# Nanobody substitutions against a PAAR domain

A proline, followed by three threonines, lay at the heart of the site studied here. The target was a PAAR domain-containing protein from Osedax symbiont Rs1, and the binder was a nanobody. All structures and changes in binding were computed rather than measured.

Target sequence: MSYIIRQGDPTTTGGSVTQGHGLFETFGKPTTLEGMIATCPACKKGSGPIKPVSKRSCDVEGKVVIIQGDIVQCGCSPGANTVIATQFEATATA

Starting nanobody: QVQLVESGGGLVQAGGSLRLSCAASESISRALLLGWFRQAPGPEREFVATIVVIDGRTYYRNSVKGRFTISRDNAKNTVYLQMNNMKPEDTAVYYCAALYPDRRNPGDAVWYWGQGTQVTVSS

Computed backbone of the complex, before any changes:
């Protein structure tokens, strides 16, 4: 499941991706890159950077694109908060 | 409009078990995410368990891992939370939640929430 994540996409703990690259869109929404922020309403920290957890070949300006299942480094247990794609055409595979 | 109705809450002794059910008015196989959240005394509703529909992966809050199991029955449009070895800190209002694609803007998604069901664990 290598679907590209965009600004506004949800997370498994009820958060959302707050950032995407303004010049690189996927179906009309800014494409999210490694290190960009998602929120988490389930912990005190409340947000964190998104970390890629697998190899992928697609990058923008030296940062890899974020795909479904990548981890939000918020205050929850590692791996509990992951990003969820809302489009199912564009992918980023290794 | 998706409607979610929780049932199965109540009072249970510490170490006991409960099973929550959540009936959905639309097919749960069309959702992006199905889950259970809870609100104990305090300001924040906290994540308990979720299923990512497309791949079936499940995620759990660390404090419930190994004790709670989220599951679903697509034919009955129902999401379950099996809660075993319950502890007083599990006392909360439990909410079913589902994330569906927006019918008008399929690249967007909309959260739907149930009314909540009280779960109380006595020591």
């Amino acid at each position: 499941m290598s679907y590209i994540i965009r600004q506004g996409d949800p997370t498994t703990t009820g958060g959302s991706v707050t950032q995407g690259h303004g010049l690189f869109e996927t179906f009309g929404k800014p494409t999210t890159l490694e290190g960009m922020i998602a929120t988490c309403p389930a912990c005190k920290k409340g947000s964190g950077p998104i970390k890629p957890v697998s190899k992928r070949s697609c990058d923008v300006e030296g940062k890899v694109v974020i795909i479904q299942g990548d981890i939000v480094q918020c205050g929850c247990s590692p791996g509990a908060n992951t990003v969820i794609a809302t489009q199912f055409e564009a992918t980023a595979t290794a | 409009q998706v409607q979610l109705v929780e049932s199965g809450g109540g009072l249970v002794q510490a170490g006991g078990s409960l099973r929550l059910s959540c009936a959905a008015s639309e097919s749960i196989s069309r959702a992006l995410l199905l889950g259970w959240f809870r609100q104990a005394p305090g300001p924040e509703r906290e994540f308990v368990a979720t299923i990512v529909v497309i791949d079936g992966r499940t995620y759990y809050r660390n404090s419930v891992k190994g004790r709670f199991t989220i599951s679903r029955d697509n034919a009955k449009n129902t999401v379950y939370l099996q809660m075993n070895n319950m502890k007083p800190e599990d006392t909360a209002v439990y909410y079913c939640a589902a994330l569906y694609p927006d019918r008008r803007n399929p690249g967007d998604a909309v959260w739907y929430w149930g009314q909540g069901t009280q779960v109380t664990v006595s020591s």

Numbering runs sequentially along each chain, not by an antibody scheme. Substitutions always belong to the binder, and the starting nanobody was the first lead.

## Trial 1: L33V and L99R

L33 in CDR1 packed against target T12 and I84, and L99 in CDR3 against target P10. With both replaced, predicted affinity was lower, and no reliable pose emerged. Valine has less reach than leucine, and arginine brings charge to a nonpolar ring, so either could have been responsible.

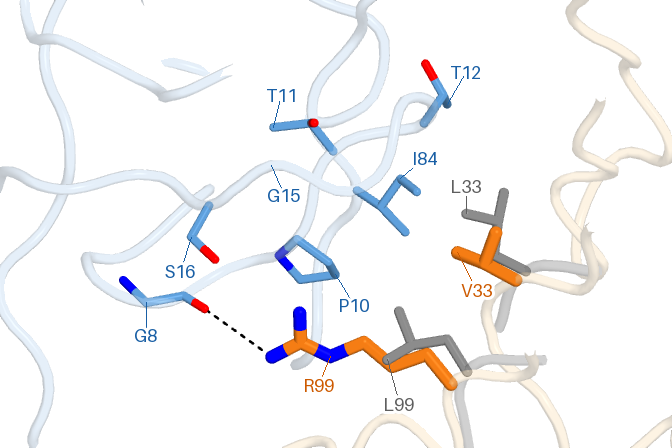
L99R and L33V near target P10, T12 and I84, with old side chains gray, new ones orange and target residues blue. Each close-up shows one of several predicted models, with close polar atoms joined by dashes; the text goes by what most predictions agree on, which may be fewer bonds.

## Trial 2: L99N and G107D

L99 rested on target P10, while the backbone of G107, also in CDR3, hydrogen-bonded to target R6, K29 and T86. The variant outperformed the start in silico and became the current lead.

N99 still touched P10, now joined by binder L33 and A109. D107 formed a salt bridge with R6 and packed against K29, keeping only the backbone bond to that lysine. An acid beside two basic residues plausibly helped, though neither substitution was tested alone.

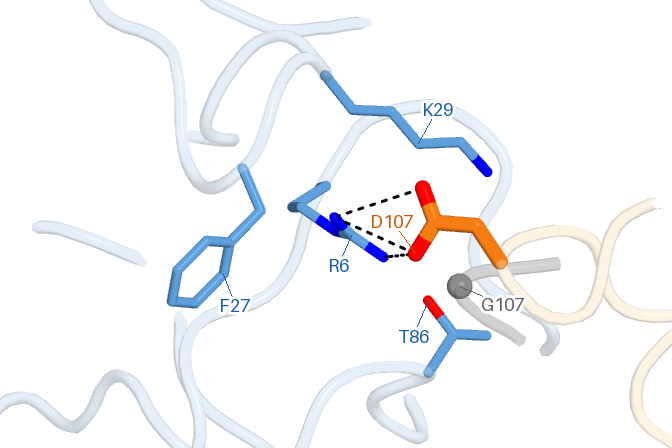
G107D beside target R6, F27, K29 and T86.

## Trial 3: V52T and N99R

V52 in CDR2 lay against target I84, and N99 against target P10. Predicted affinity was far lower, with no dependable placement. Threonine added a hydroxyl to a hydrophobic contact, and arginine at 99 featured in a second loss, suggesting a poor match for the proline.

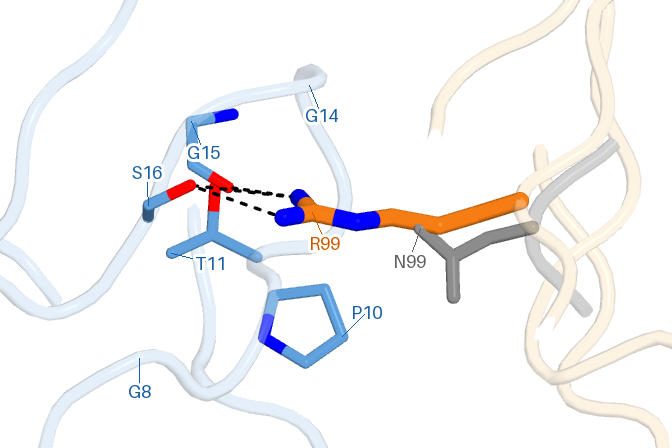
N99R near target G8, P10 and T11.

## Trial 4: T50W and Y59N

In CDR2, T50 packed on target T12 and hydrogen-bonded to its backbone, while Y59 covered target T12, A80 and T82. This pair underperformed badly in silico, leaving the pose uncertain. Tryptophan may have crowded T12, or asparagine may have covered too little surface.

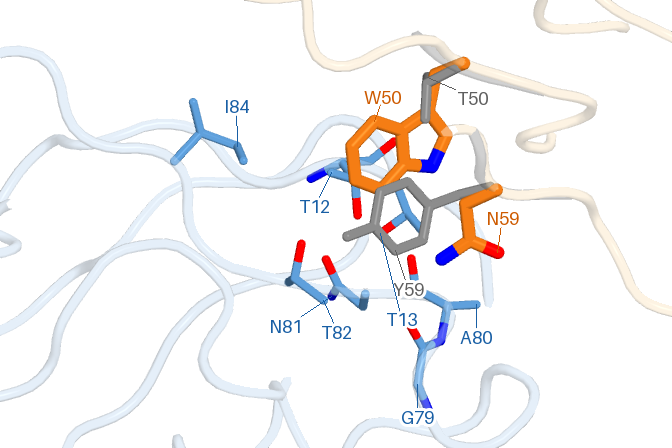
T50W and Y59N, laid onto the earlier design's pose, near target T12, A80 and T82.

## Trial 5: L32W and D55I

L32 in CDR1 contacted target F88, and D55 in CDR2 only grazed target M1. The result was a much lower predicted affinity and no trustworthy complex. The indole may have been too large beside F88, although losing the aspartate could also have altered CDR2.

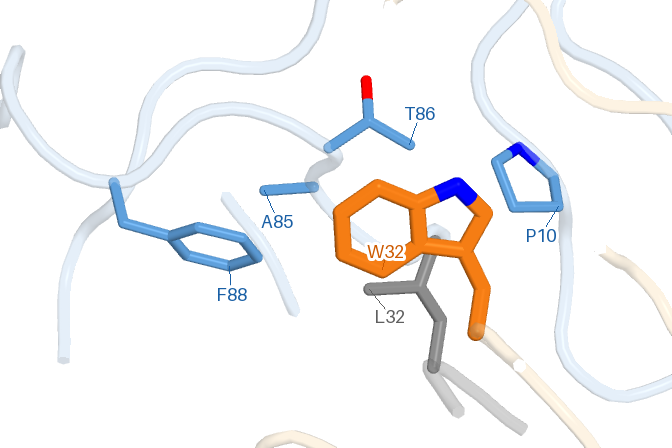
L32W near target A85, T86 and F88.

## Trial 6: L32I and A109Y

L32 leaned on target F88, and A109 in CDR3 on target P10. The variant underperformed the current lead in silico and could not be placed with confidence. Isoleucine branches closer to the backbone and tyrosine adds bulk, but their effects could not be separated.

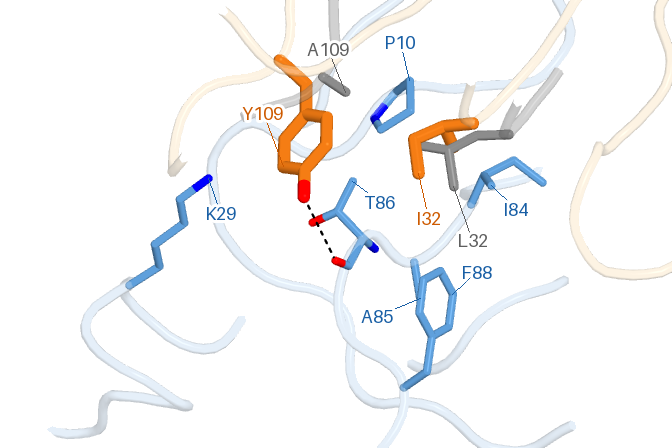
L32I and A109Y near target P10, T86 and F88.

## Trial 7: T50N and I54L

T50 hydrogen-bonded to the backbone of target T12, and I54 in CDR2 packed against target F88. Predicted affinity dropped sharply, and the pose was unresolved. Both substitutions removed a β-branched side chain, which might have reshaped CDR2.

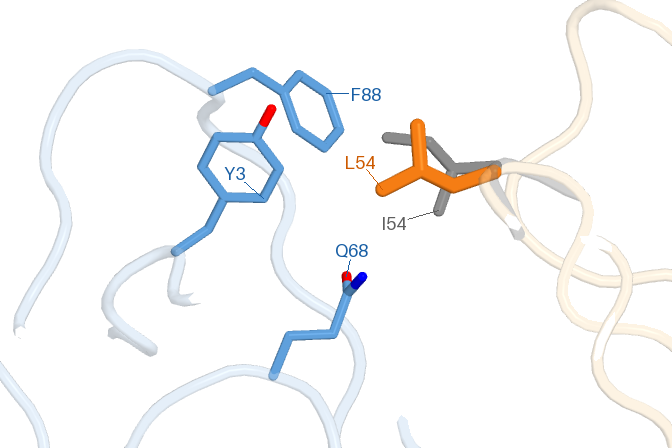
I54L near target Y3, Q68 and F88.

## Trial 8: N99L and D108G

N99 touched target P10, and D108 in CDR3 formed a salt bridge with target K29. Predicted affinity was lower, without a convincing pose. Leucine had already sat against P10 in the starting design, so suspicion fell on D108G, which removed the charge and could have loosened the loop.

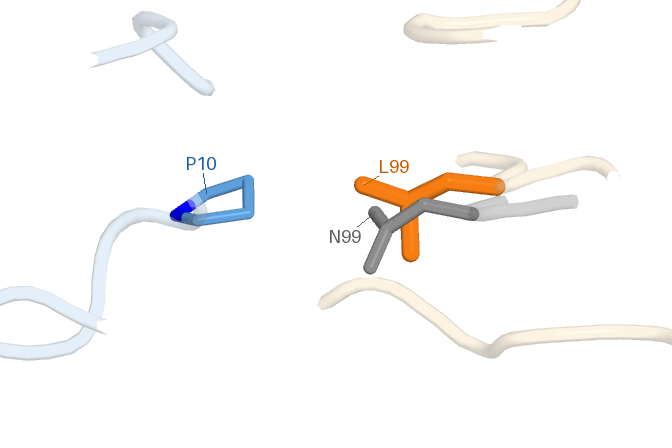
N99L beside target P10.

## Trial 9: V52I and D108M

V52 met target I84, while D108 paired with target K29. In silico, the variant underperformed by a wide margin and found no settled position. Methionine cannot form a salt bridge, and the extra carbon at 52 may also have been hard to accommodate.

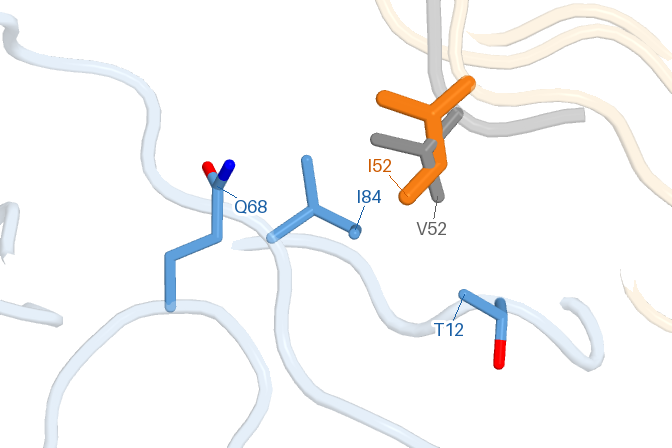
V52I near target T12, Q68 and I84.

## Trial 10: T50S and I54V

T50 sat against target T12, and I54 against target F88. Trimming one carbon from each left predicted affinity far lower and the binding mode unclear. The existing contacts did not readily explain so large a loss from such conservative changes.

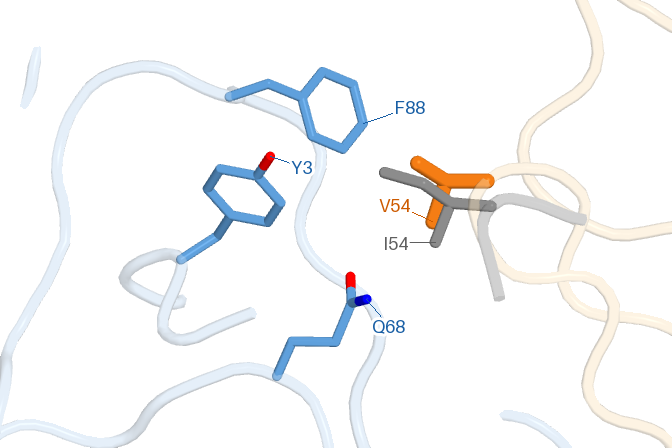
I54V near target Y3, Q68 and F88.

## Trial 11: I54L, Y59L, N99Y and D108K

I54 contacted target F88, Y59 spanned target T12, A80 and T82, N99 touched target P10, and D108 paired with target K29. The combination heavily underperformed in silico, giving no credible pose. Placing a lysine opposite K29 probably introduced repulsion, but the four changes could not be judged individually.

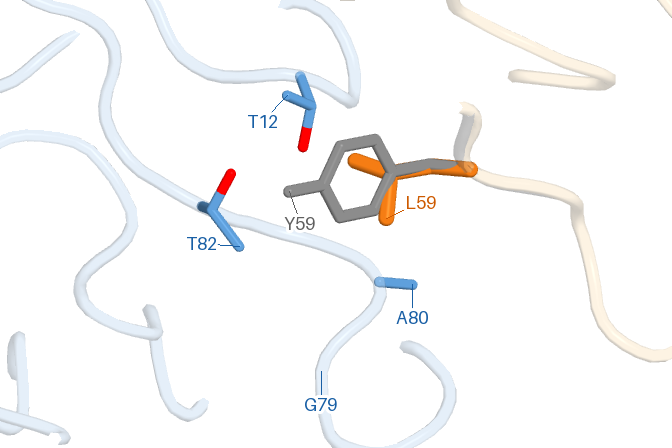
Y59L, laid onto the earlier design's pose, near target T12, A80 and T82.

## Trial 12: L32Y and A109D

L32 packed with target F88, and A109 with target P10. Predicted affinity was much lower, and the complex was poorly defined. A second aromatic at 32 had now accompanied a loss, and a carboxylate may have been costly to bury against proline.

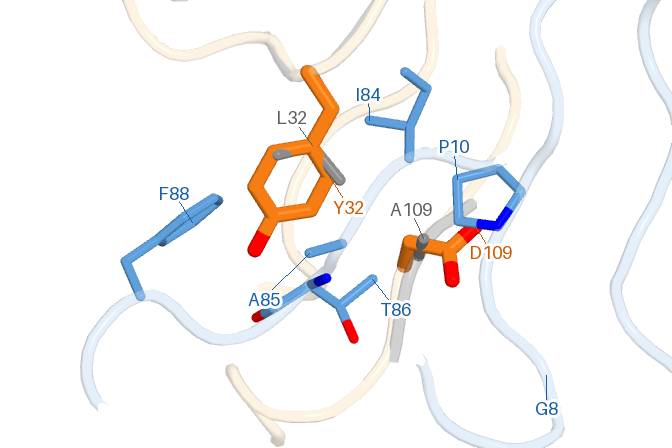
L32Y and A109D, laid onto the earlier design's pose, near target P10 and F88.

## Trial 13: R30S, L32I, N99I and D108Y

R30 in CDR1 had no consistent partner, whereas L32, N99 and D108 engaged target F88, P10 and K29, respectively. The variant fell far short of the current lead in silico and lacked a reliable pose. Both L32I and removal of the acid at 108 had appeared in earlier losses, making them plausible causes.

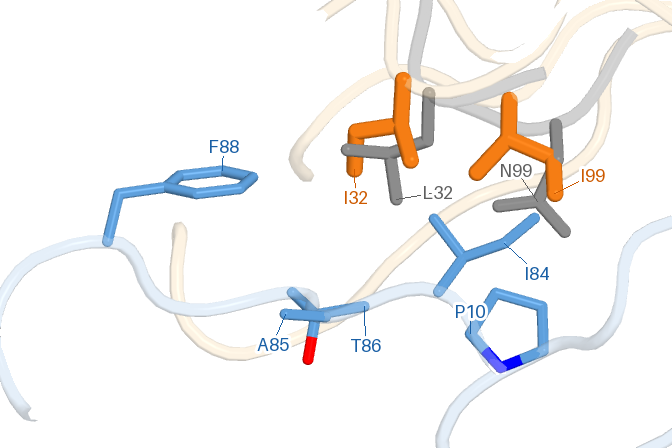
L32I and N99I near target P10 and F88.

## Trial 14: V52Y and D55P

V52 packed against target I84, and D55 brushed target M1. A steep fall in predicted affinity followed, with no clear docking position. Tyrosine may have overfilled the space beside I84, and proline may have distorted the CDR2 backbone.

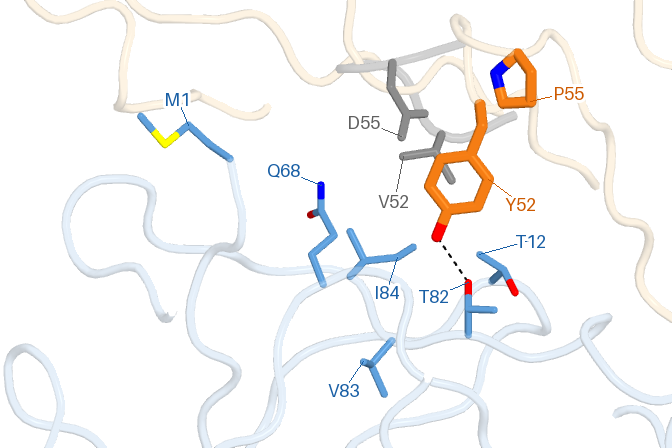
V52Y and D55P near target M1, Q68 and I84.

## Trial 15: Y59L and N99I

Y59 lay across target T12, A80 and T82, and N99 against target P10. Predicted affinity was higher, and this variant became the current lead.

L59 touched only T12, I99 packed on P10, and binder D107 gained a salt bridge with target K29. Binder L33 and F37 lost contact with target P10 and G14, respectively, and T50 lost its hydrogen bond. A nonpolar partner for the proline and the added charge pair may have outweighed these losses. Both substitutions had appeared in losing combinations, showing how little such trials say about each member.

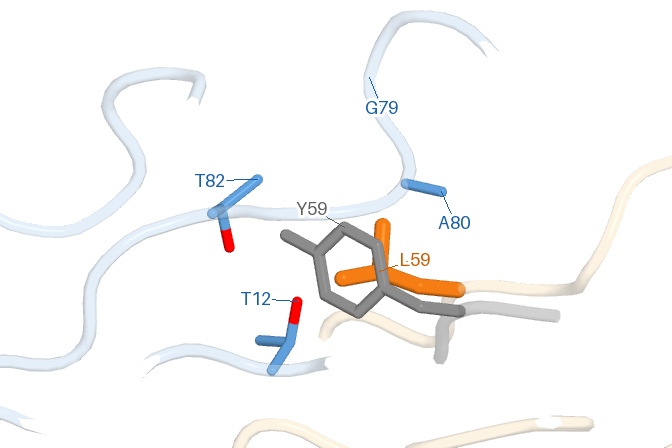
Y59L near target T12, A80 and T82.

## Trial 16: L33V and I54D

L33 contacted target T12 and I84, and I54 lay against target Y3 and F88. The pair markedly underperformed in silico, and its placement was doubtful. Aspartate probably suited those aromatic rings poorly, and shortening L33 had accompanied a loss before.

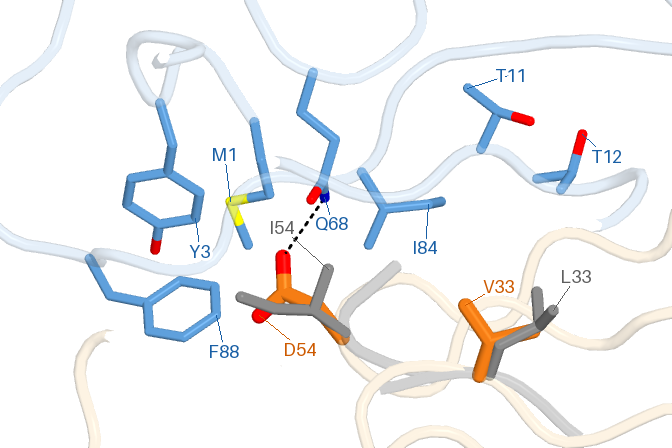
I54D and L33V near target Y3, T12, I84 and F88.

## Trial 17: T50D, I54T, L59Y and A109Y

T50 now only skimmed target T12, I54 packed on target Y3 and F88, L59 touched target T12, and A109 met target P10. The variant strongly outperformed the current lead in silico and replaced it.

D50 packed against T12. T54 kept the F88 contact and hydrogen-bonded to target Q68, as did binder D55. The restored Y59 covered T12 and T82, hydrogen-bonding to the latter. Y109 spread over target D9, P10 and T86 and hydrogen-bonded to the backbone of target G8. Binder F37 and V52 picked up target G14 and I84, respectively, while L33 let go of T12.

Side chains offering both packing and a hydroxyl seemed to suit this partly polar surface, though none could take sole credit. A109Y's success in this company pointed toward L32I, or the different background, as the problem in trial 6.

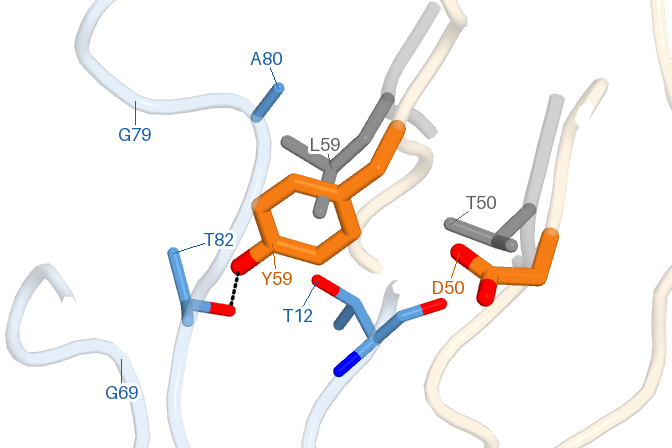
L59Y and T50D near target T12, A80 and T82.

## Trial 18: D50T and I99D

D50 rested on target T12, and I99 on target P10. Predicted affinity was far lower, and no firm pose remained. Threonine at 50 had served in earlier leads, so a charge against the proline was the likelier cause.

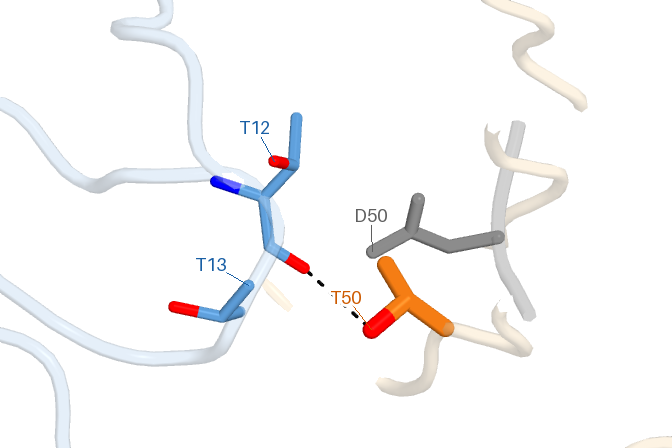
D50T beside target T12 and T13.

## What the target wants

The best design came from trial 17, with predicted affinity far higher than the start and a confidently modelled interface. It carried T50D, I54T, L99I, G107D and A109Y.

Final nanobody: QVQLVESGGGLVQAGGSLRLSCAASESISRALLLGWFRQAPGPEREFVADIVVTDGRTYYRNSVKGRFTISRDNAKNTVYLQMNNMKPEDTAVYYCAAIYPDRRNPDDYVWYWGQGTQVTVSS

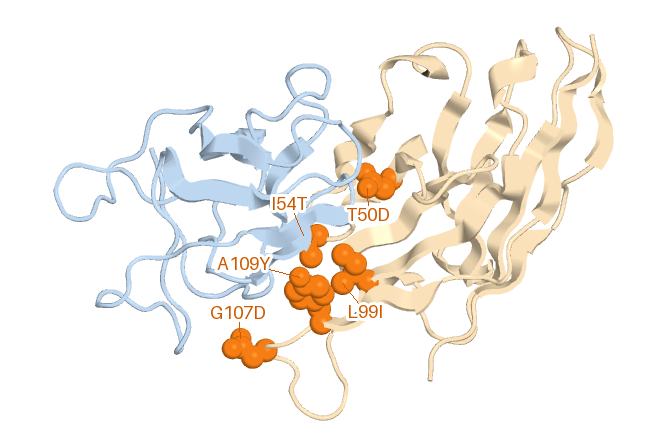
The final complex, with the target pale blue, the binder pale orange and side chains that differ from the start as orange spheres.

The predictions favored surrounding target P10 with an uncharged, medium-sized residue at binder 99 and tyrosine at 109, and facing target R6 and K29 with aspartates at 107 and 108. They favored keeping binder L32 against target F88, and binder L33 and V52 against target I84.

In CDR2, the preferred set was D50 and Y59 over target T12, with T54 and D55 hydrogen-bonding to target Q68. Binder F37, F47 and W111 covered target T13 and G14, and binder N62 touched target S77, but these were never varied.

Because substitutions always came in groups, the warnings are inferences. The predictions argued against charge beside target P10, removing the acid at binder 108, aromatics at 32, 50 or 52, and even modest reshaping of the aliphatic residues at 32, 33 and 52.